# Nanobody design against a DsrE/DsrF-like protein

The target is a DsrE/DsrF-like family protein from Methylacidimicrobium.

Target sequence: MPGPPSPKQICLLLTVDRRSERFASFLQALEERRKQGDLVYLYCLDEGIREIDSFIPQAGPQLRLFGCAYAAMRRSLPRNPEVLYGGLGLLADLISGTDELLAF

Starting nanobody, numbered sequentially along the chain: EVQLVESGGGVVQPGGSLRLSCAASGFTFRKSLMSWVRQAPGKGPEWVSAIFGGSGSTYYADSVKGRFTISRDNSKNTLYLQMNSLRPEDTALYYCAKDATPGVDLEEEISSQGTLVTVSS

Backbone model:
Amino acid sequence: MPGPPSPKQICLLLTVDRRSERFASFLQALEERRKQGDLVYLYCLDEGIREIDSFIPQAGPQLRLFGCAYAAMRRSLPRNPEVLYGGLGLLADLISGTDELLAF
Amino acid sequence: EVQLVESGGGVVQPGGSLRLSCAASGFTFRKSLMSWVRQAPGKGPEWVSAIFGGSGSTYYADSVKGRFTISRDNSKNTLYLQMNSLRPEDTALYYCAKDATPGVDLEEEISSQGTLVTVSS
């Protein structure tokens, strides 16, 4: 019998804030992937950038936090030093460097 | 298993330059986010810089921006940090790390002995 599957590296894109029904779906996916032992690269953009600070306490071996610099600037949100900010180049790097992409 | 071996540290005067190297093995280097982390005497670890394997986009802490340049050579599985205009506050043990970003517990991301950089007049 093969052993348990190796952990995957998953890119989760969050485009909505907590008021959206898709935010609940996002939270469920995040929890399921963390329970599976996957490493989650969370990229927040659009309205999702408003939520990125709430995930800082969860950052660690299974969760890395990234933010869209343009989205933060447009919303006058300060950059948090515990988050790595970038643009479409950062997003492309995350997609090419992970096994799976899920968007919300 | 991930193996990371740093080299190139030494003693330099303020304003000097050093180039650090990190030999990597045990993972797919070309796809990986690679980072430099440093730890000054008596302080906790500080994230310094990162470079992605895909487009090669680079990121720096504000304290080193404009003075340090991260780079990689995927054909040699090697990460580099060019440090220019060194200051006494850059004195630290420098580690390379896989997947280290600013918001994580950097002590848990360090898996090597590091290379010591001392900047003193």

All structures and effects described here are computed predictions, and real binding may differ.

## 1. Glutamate 109 to alanine

In the starting design, which is the first template, binder Glu109 forms a salt bridge with target Arg64. Shortening it to alanine is predicted to be tolerated, with about the same affinity, and the template stays. Ala109 makes no lasting target contact, so the salt bridge seems to contribute little overall.

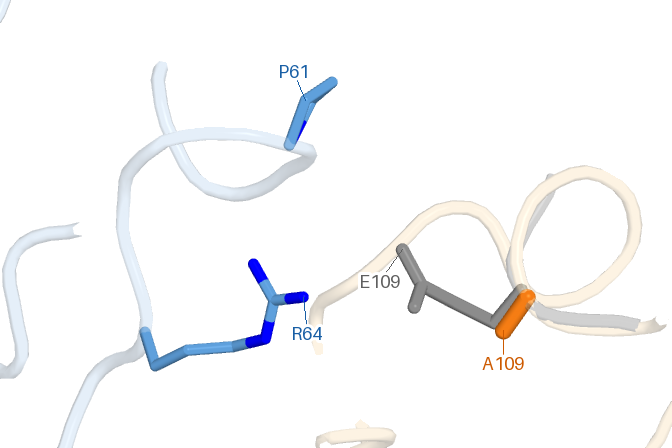
Glutamate 109 to alanine beside target Pro61 and Arg64, with the old side chain gray, the new one orange and target residues blue. Here and below, any dashes link polar atoms that lie close in one sampled model; the text counts only contacts that most of the models share.

## 2. Threonine 101 to tryptophan

Binder Thr101 rests against target Phe66. With tryptophan here, predicted affinity is lower, and threonine is kept. The variant cannot be placed reliably on the target, so its contacts are unknown. The bulky indole may not fit the space that threonine occupies.

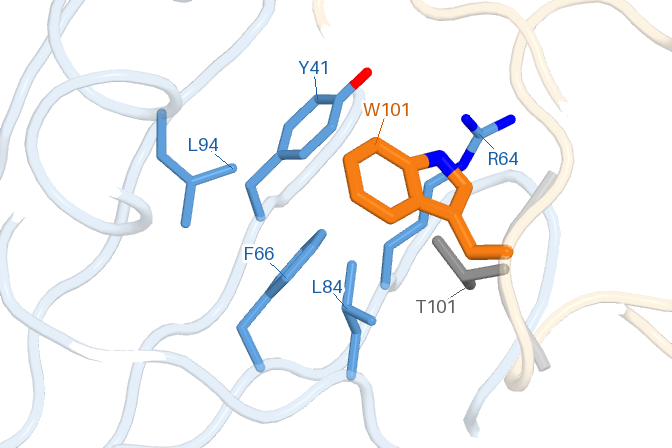
Threonine 101 to tryptophan, with target Tyr41, Arg64, Phe66, Leu84 and Leu94.

## 3. Phenylalanine 52 to tyrosine and aspartate 99 to tryptophan

Binder Phe52 lies against target Phe66, Leu90, Asp93 and Leu94. Binder Asp99 hydrogen bonds to target Tyr41 and, through its backbone, to Arg64. The pair of mutations is predicted to be severely damaging and is dropped. No dependable binding arrangement emerges. Burying a hydroxyl or replacing a small acid with a large ring could each be responsible.

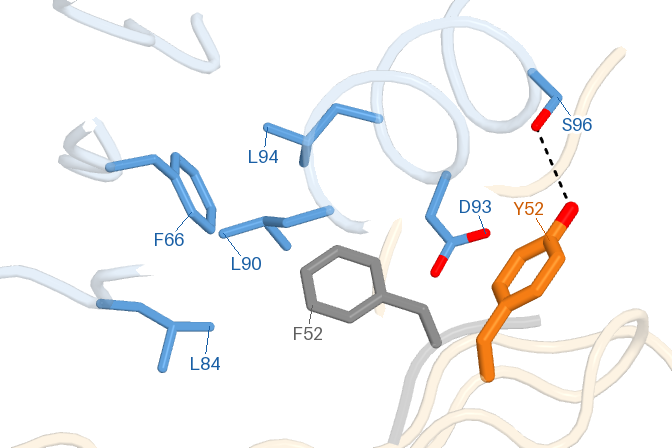
Phenylalanine 52 to tyrosine, with target Phe66, Leu90, Asp93 and Leu94.

## 4. Threonine 101 to phenylalanine

This mutation replaces binder Thr101, next to target Phe66, with a single aromatic ring. Predicted affinity is lower, and the template is unchanged. As with tryptophan, the modelled complex is uncertain. The two results suggest too little room for a ring, even with an aromatic partner nearby.

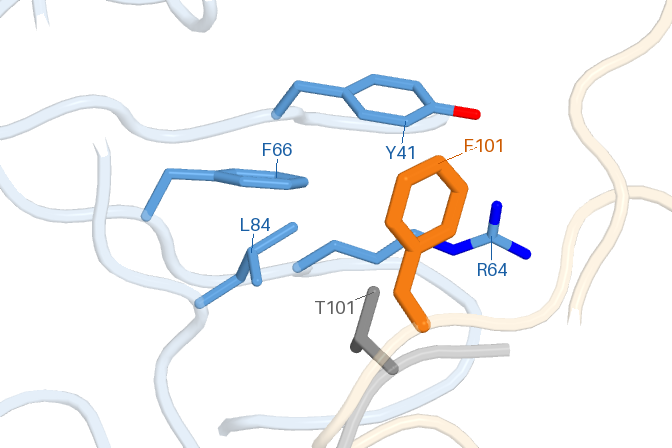
Threonine 101 to phenylalanine, with target Tyr41, Arg64, Phe66 and Leu84.

## 5. Glutamate 109 to leucine

Binder Glu109, the salt bridge partner of target Arg64, becomes a hydrophobic residue of similar size. The mutation is predicted to be advantageous, and this variant becomes the template.

Leu109 only grazes Arg64, and binder Tyr59 loses contact with target Leu90, so the contacts do not explain the gain. Since alanine makes no difference, removing the charge is probably insufficient. Leucine may help shape the binder's own loop.

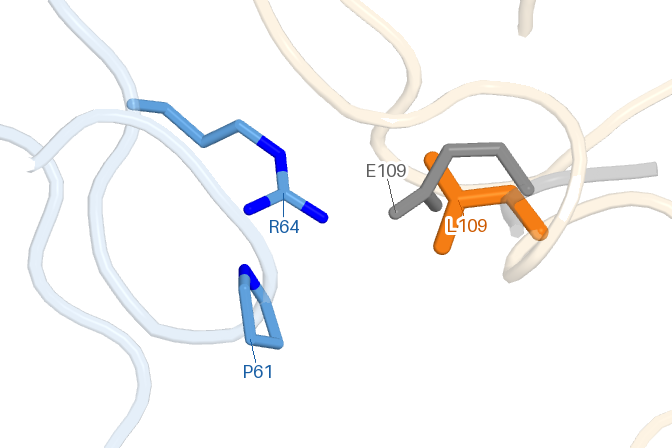
Glutamate 109 to leucine, with target Pro61 and Arg64.

## 6. Phenylalanine 52 to leucine and leucine 109 to aspartate

Binder Phe52 touches target Phe66, Leu90, Asp93 and Leu94, while binder Leu109 brushes Arg64. With both mutated, predicted affinity is much lower, and neither change is kept.

Leu52 no longer reaches Phe66 or Leu94. Asp109 restores the salt bridge and binder Glu108 meets target Pro61, but binder Thr101 and Val104 lose Arg64, and Thr101 also loses target Leu84. Poorer packing is a likely cause, though the two mutations cannot be separated.

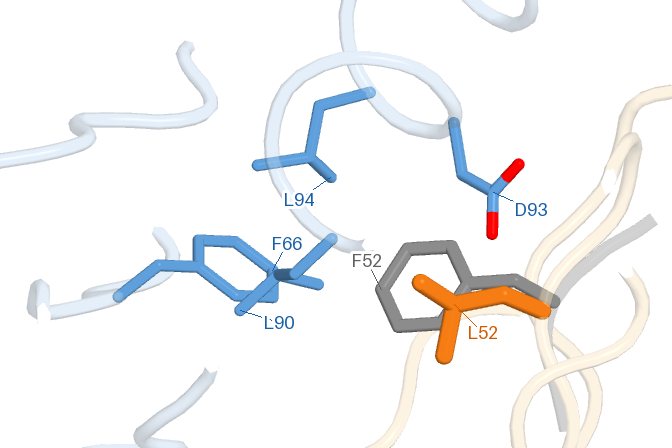
Phenylalanine 52 to leucine, with target Phe66, Leu90, Asp93 and Leu94.

## 7. Aspartate 99 to tyrosine

In this template, binder Asp99 hydrogen bonds to target Gln9 and Tyr41, touches Leu39 and bonds to Arg64 through its backbone. Tyrosine is predicted to be damaging, so aspartate stays.

Tyr99 keeps the backbone bond and leans on Gln9 and Leu39, but both side-chain hydrogen bonds disappear. Contacts also shift at binder Phe52, Ser55, Tyr59 and Thr101. Ring packing appears to be a poor substitute for those polar bonds.

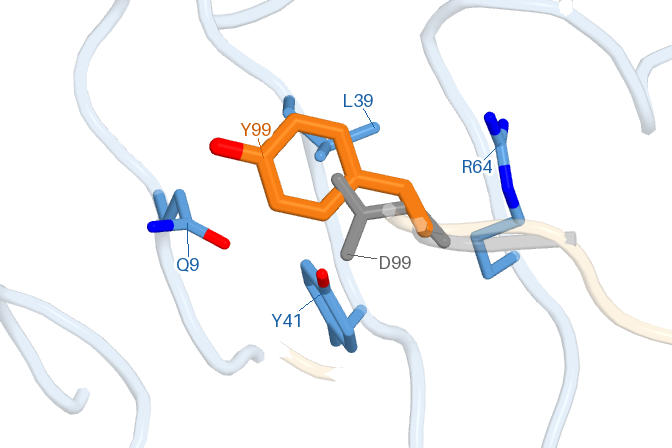
Aspartate 99 to tyrosine, with target Gln9, Leu39, Tyr41 and Arg64.

## 8. Lysine 31 to isoleucine

Binder Lys31 makes only glancing contact with target Ser96 and Gly97. Isoleucine gives lower predicted affinity and is not adopted. Ile31 does settle against Gly97, so contacts alone do not account for the loss. The missing positive charge may matter.

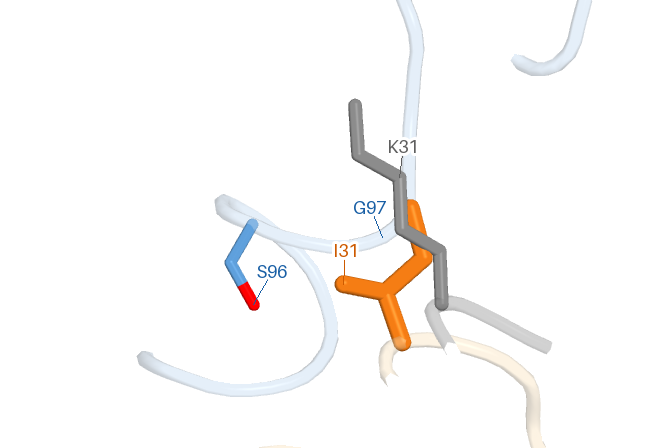
Lysine 31 to isoleucine, with target Ser96 and Gly97.

## 9. Lysine 31 to arginine

Binder Lys31, just within reach of target Ser96 and Gly97, is exchanged for another positive residue. The mutation is predicted to be tolerated, with no clear gain, and the template keeps lysine.

Arg31 hydrogen bonds to the backbone of target Thr98 and forms a salt bridge with the target's Asp99. Binder Lys98 also gains a bond to target Gln9. The cost of ordering and desolvating these groups may offset the added bonds.

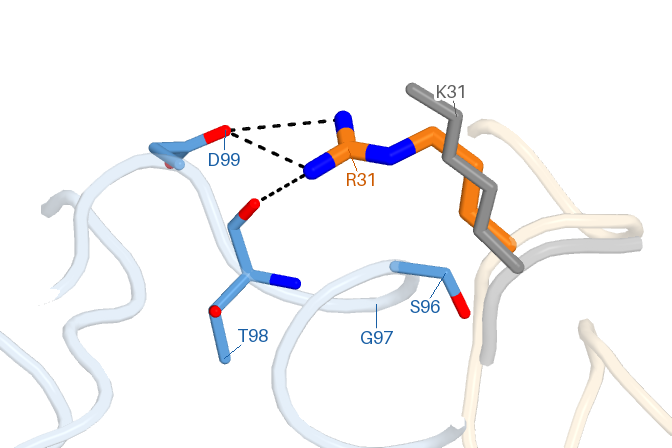
Lysine 31 to arginine, with target Ser96, Gly97, Thr98 and Asp99.

## 10. Serine 55 to valine

Binder Ser55 hydrogen bonds to target Asp93 through both its hydroxyl and its backbone. Predicted affinity is higher with valine, which joins Leu109 in the template.

Val55 keeps the backbone bond and rests against Asp93, while the backbones of binder Gly54 and Gly56 gain bonds to the same residue. The branched side chain may favor a loop shape that points backbone amides at the carboxylate, more than repaying the lost hydroxyl.

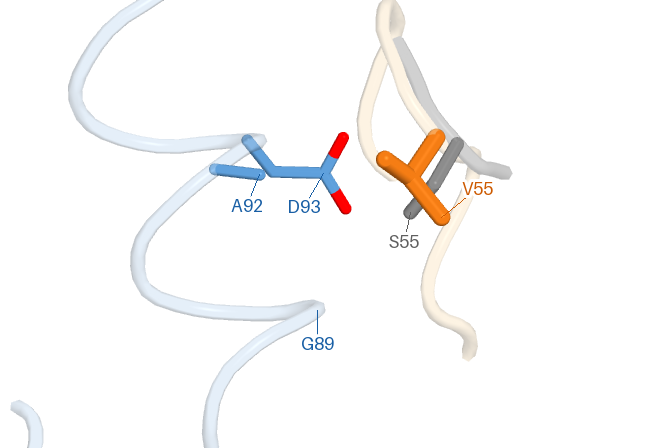
Serine 55 to valine, with target Gly89, Ala92 and Asp93.

## 11. Arginine 30 to serine and threonine 58 to isoleucine

Neither Arg30 nor Thr58 of the binder touches the target consistently. Together the mutations are predicted to be advantageous, and both enter the template.

The new residues also lack stable target contacts, but binder Tyr59 gains a hydrogen bond to the backbone of target Tyr85. The benefit is probably indirect and cannot be assigned to either mutation alone.

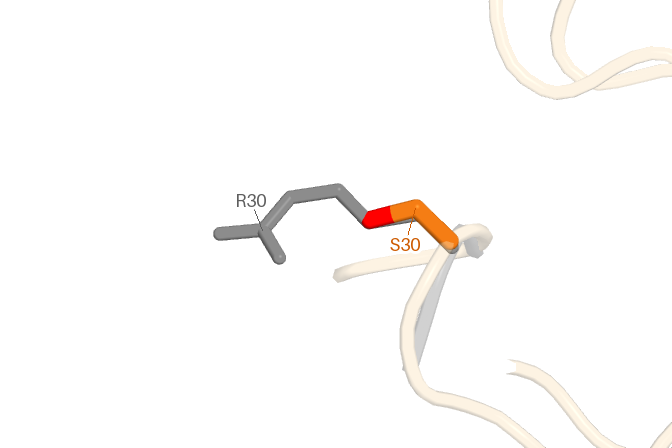
Arginine 30 to serine, with no target residue near enough to be drawn.

## 12. Proline 102 to glycine

Binder Pro102 sits against target Glu82 and Leu84. Glycine is predicted to be strongly damaging, and proline is retained. The resulting complex is too uncertain to assign contacts. Glycine removes both a packing surface and a backbone restraint, which plausibly leaves the loop too mobile.

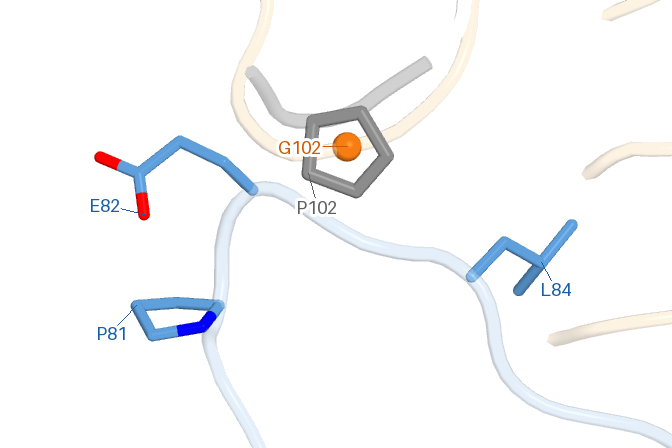
Proline 102 to glycine, with target Pro81, Glu82 and Leu84.

## 13. Leucine 33 to phenylalanine and valine 55 to glycine

Binder Leu33 scarcely reaches target Tyr41, and the backbone of binder Val55 bonds to target Asp93. This variant has far lower predicted affinity and is set aside.

Phe33 meets target Leu84, but Gly55 has no persistent contact and binder Gly56 loses its bond to Asp93. A looser loop around Asp93 is one explanation, although crowding by Phe33 could also contribute.

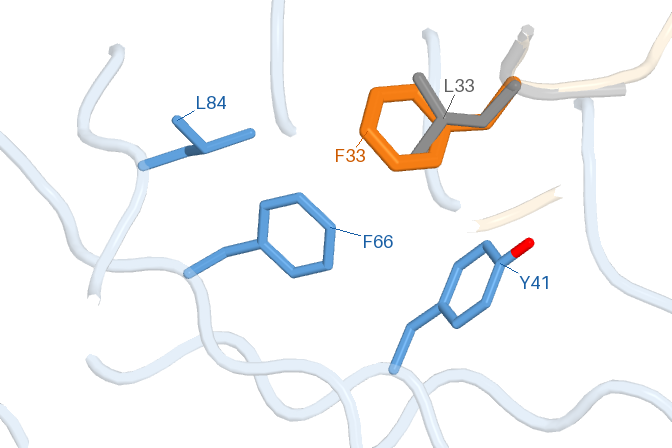
Leucine 33 to phenylalanine, with target Tyr41, Phe66 and Leu84.

## 14. Lysine 31 to glutamine

Binder Lys31, which skims target Ser96 and Gly97, becomes polar but neutral. The mutation is predicted to be highly damaging, so lysine remains.

Gln31 makes the same faint contacts, which leaves the large loss unexplained. With arginine tolerated and both neutral replacements damaging, positive charge may be useful here, perhaps through attraction to the target's Asp99.

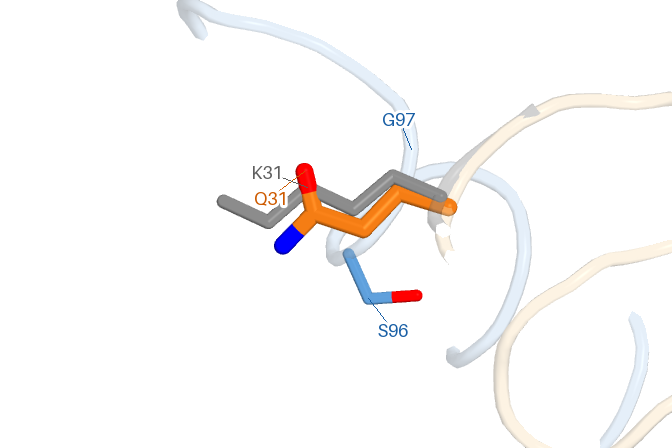
Lysine 31 to glutamine, with target Ser96 and Gly97.

## 15. Leucine 109 to valine

Binder Leu109 lightly touches target Arg64. With valine, predicted affinity is essentially unchanged, and the template keeps leucine.

Val109 touches Arg64 just as lightly. Binder Gly103 gains a backbone-to-backbone bond with target Glu82, while binder Val104 loses target Gly60. Either branched hydrophobic residue seems to serve at this position.

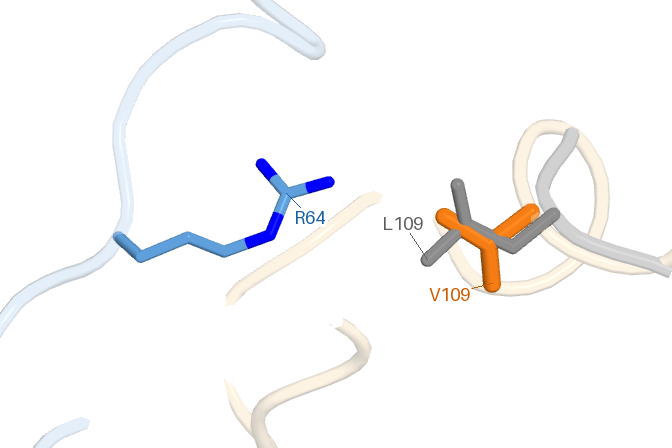
Leucine 109 to valine, with target Arg64.

## 16. Aspartate 99 to methionine

Binder Asp99 touches target Leu39, hydrogen bonds to Tyr41 and bonds to Arg64 through its backbone. Predicted affinity is much lower with methionine, and the template stands.

Met99 keeps the backbone bond and lies against target Gln9, Leu39 and Tyr41, but the hydrogen bond to Tyr41 is gone. Binder Lys98 loses target Gln9 and binder Thr101 loses target Phe66, although binder Phe52 gains target Leu84. As with tyrosine, a larger neutral residue appears ill suited to this polar site.

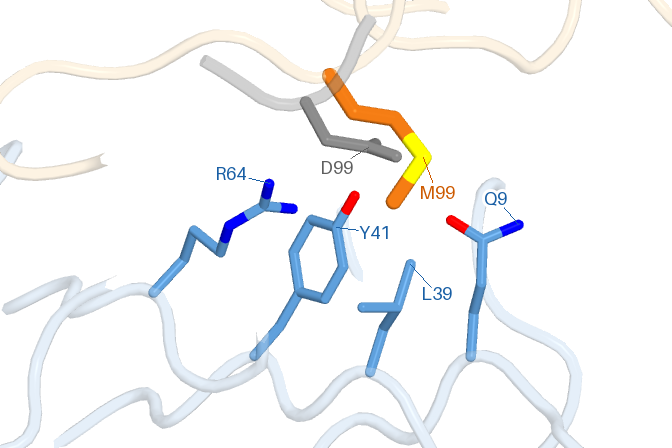
Aspartate 99 to methionine, with target Gln9, Leu39, Tyr41 and Arg64.

## The resulting design

Variant 11 is the best overall, with far higher predicted affinity than the start. It carries arginine 30 to serine, serine 55 to valine, threonine 58 to isoleucine and glutamate 109 to leucine.

Final sequence: EVQLVESGGGVVQPGGSLRLSCAASGFTFSKSLMSWVRQAPGKGPEWVSAIFGGVGSIYYADSVKGRFTISRDNSKNTLYLQMNSLRPEDTALYYCAKDATPGVDLEELISSQGTLVTVSS

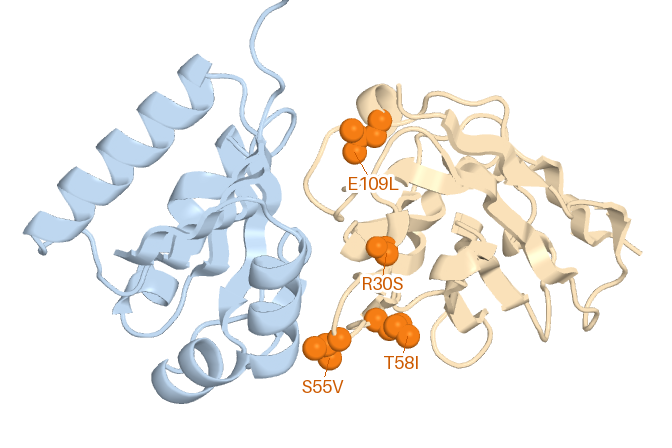
The whole final complex, with the target pale blue, the binder pale orange and side chains that differ from the start as orange spheres.

## What this target wants from a binder

The predictions favor closely fitted cover for the target's hydrophobic patch. Binder Phe52 spans target Phe66, Leu90 and Leu94, while binder Trp47, Tyr59, Thr101 and Pro102 gather around target Leu84. A compact threonine suits position 101 and a rigid proline suits 102. Phenylalanine is the safest choice at 52, though its replacements appear only in double mutants.

Two polar sites complete the modelled core. Target Asp93 takes backbone hydrogen bonds from binder Val55, Gly56 and Ser57, with valine preferred over serine at 55. Binder Asp99 offers a small acidic side chain to target Tyr41 and its backbone to Arg64, while binder Lys98 bonds to target Gln9. At the binder's edges, the predictions favor a positive residue at 31 and leucine or valine at 109.

They disfavor aromatic rings at binder position 101, glycine at 102, large neutral residues at 99 and loss of charge at 31. An extra salt bridge at the rim does not by itself raise predicted affinity.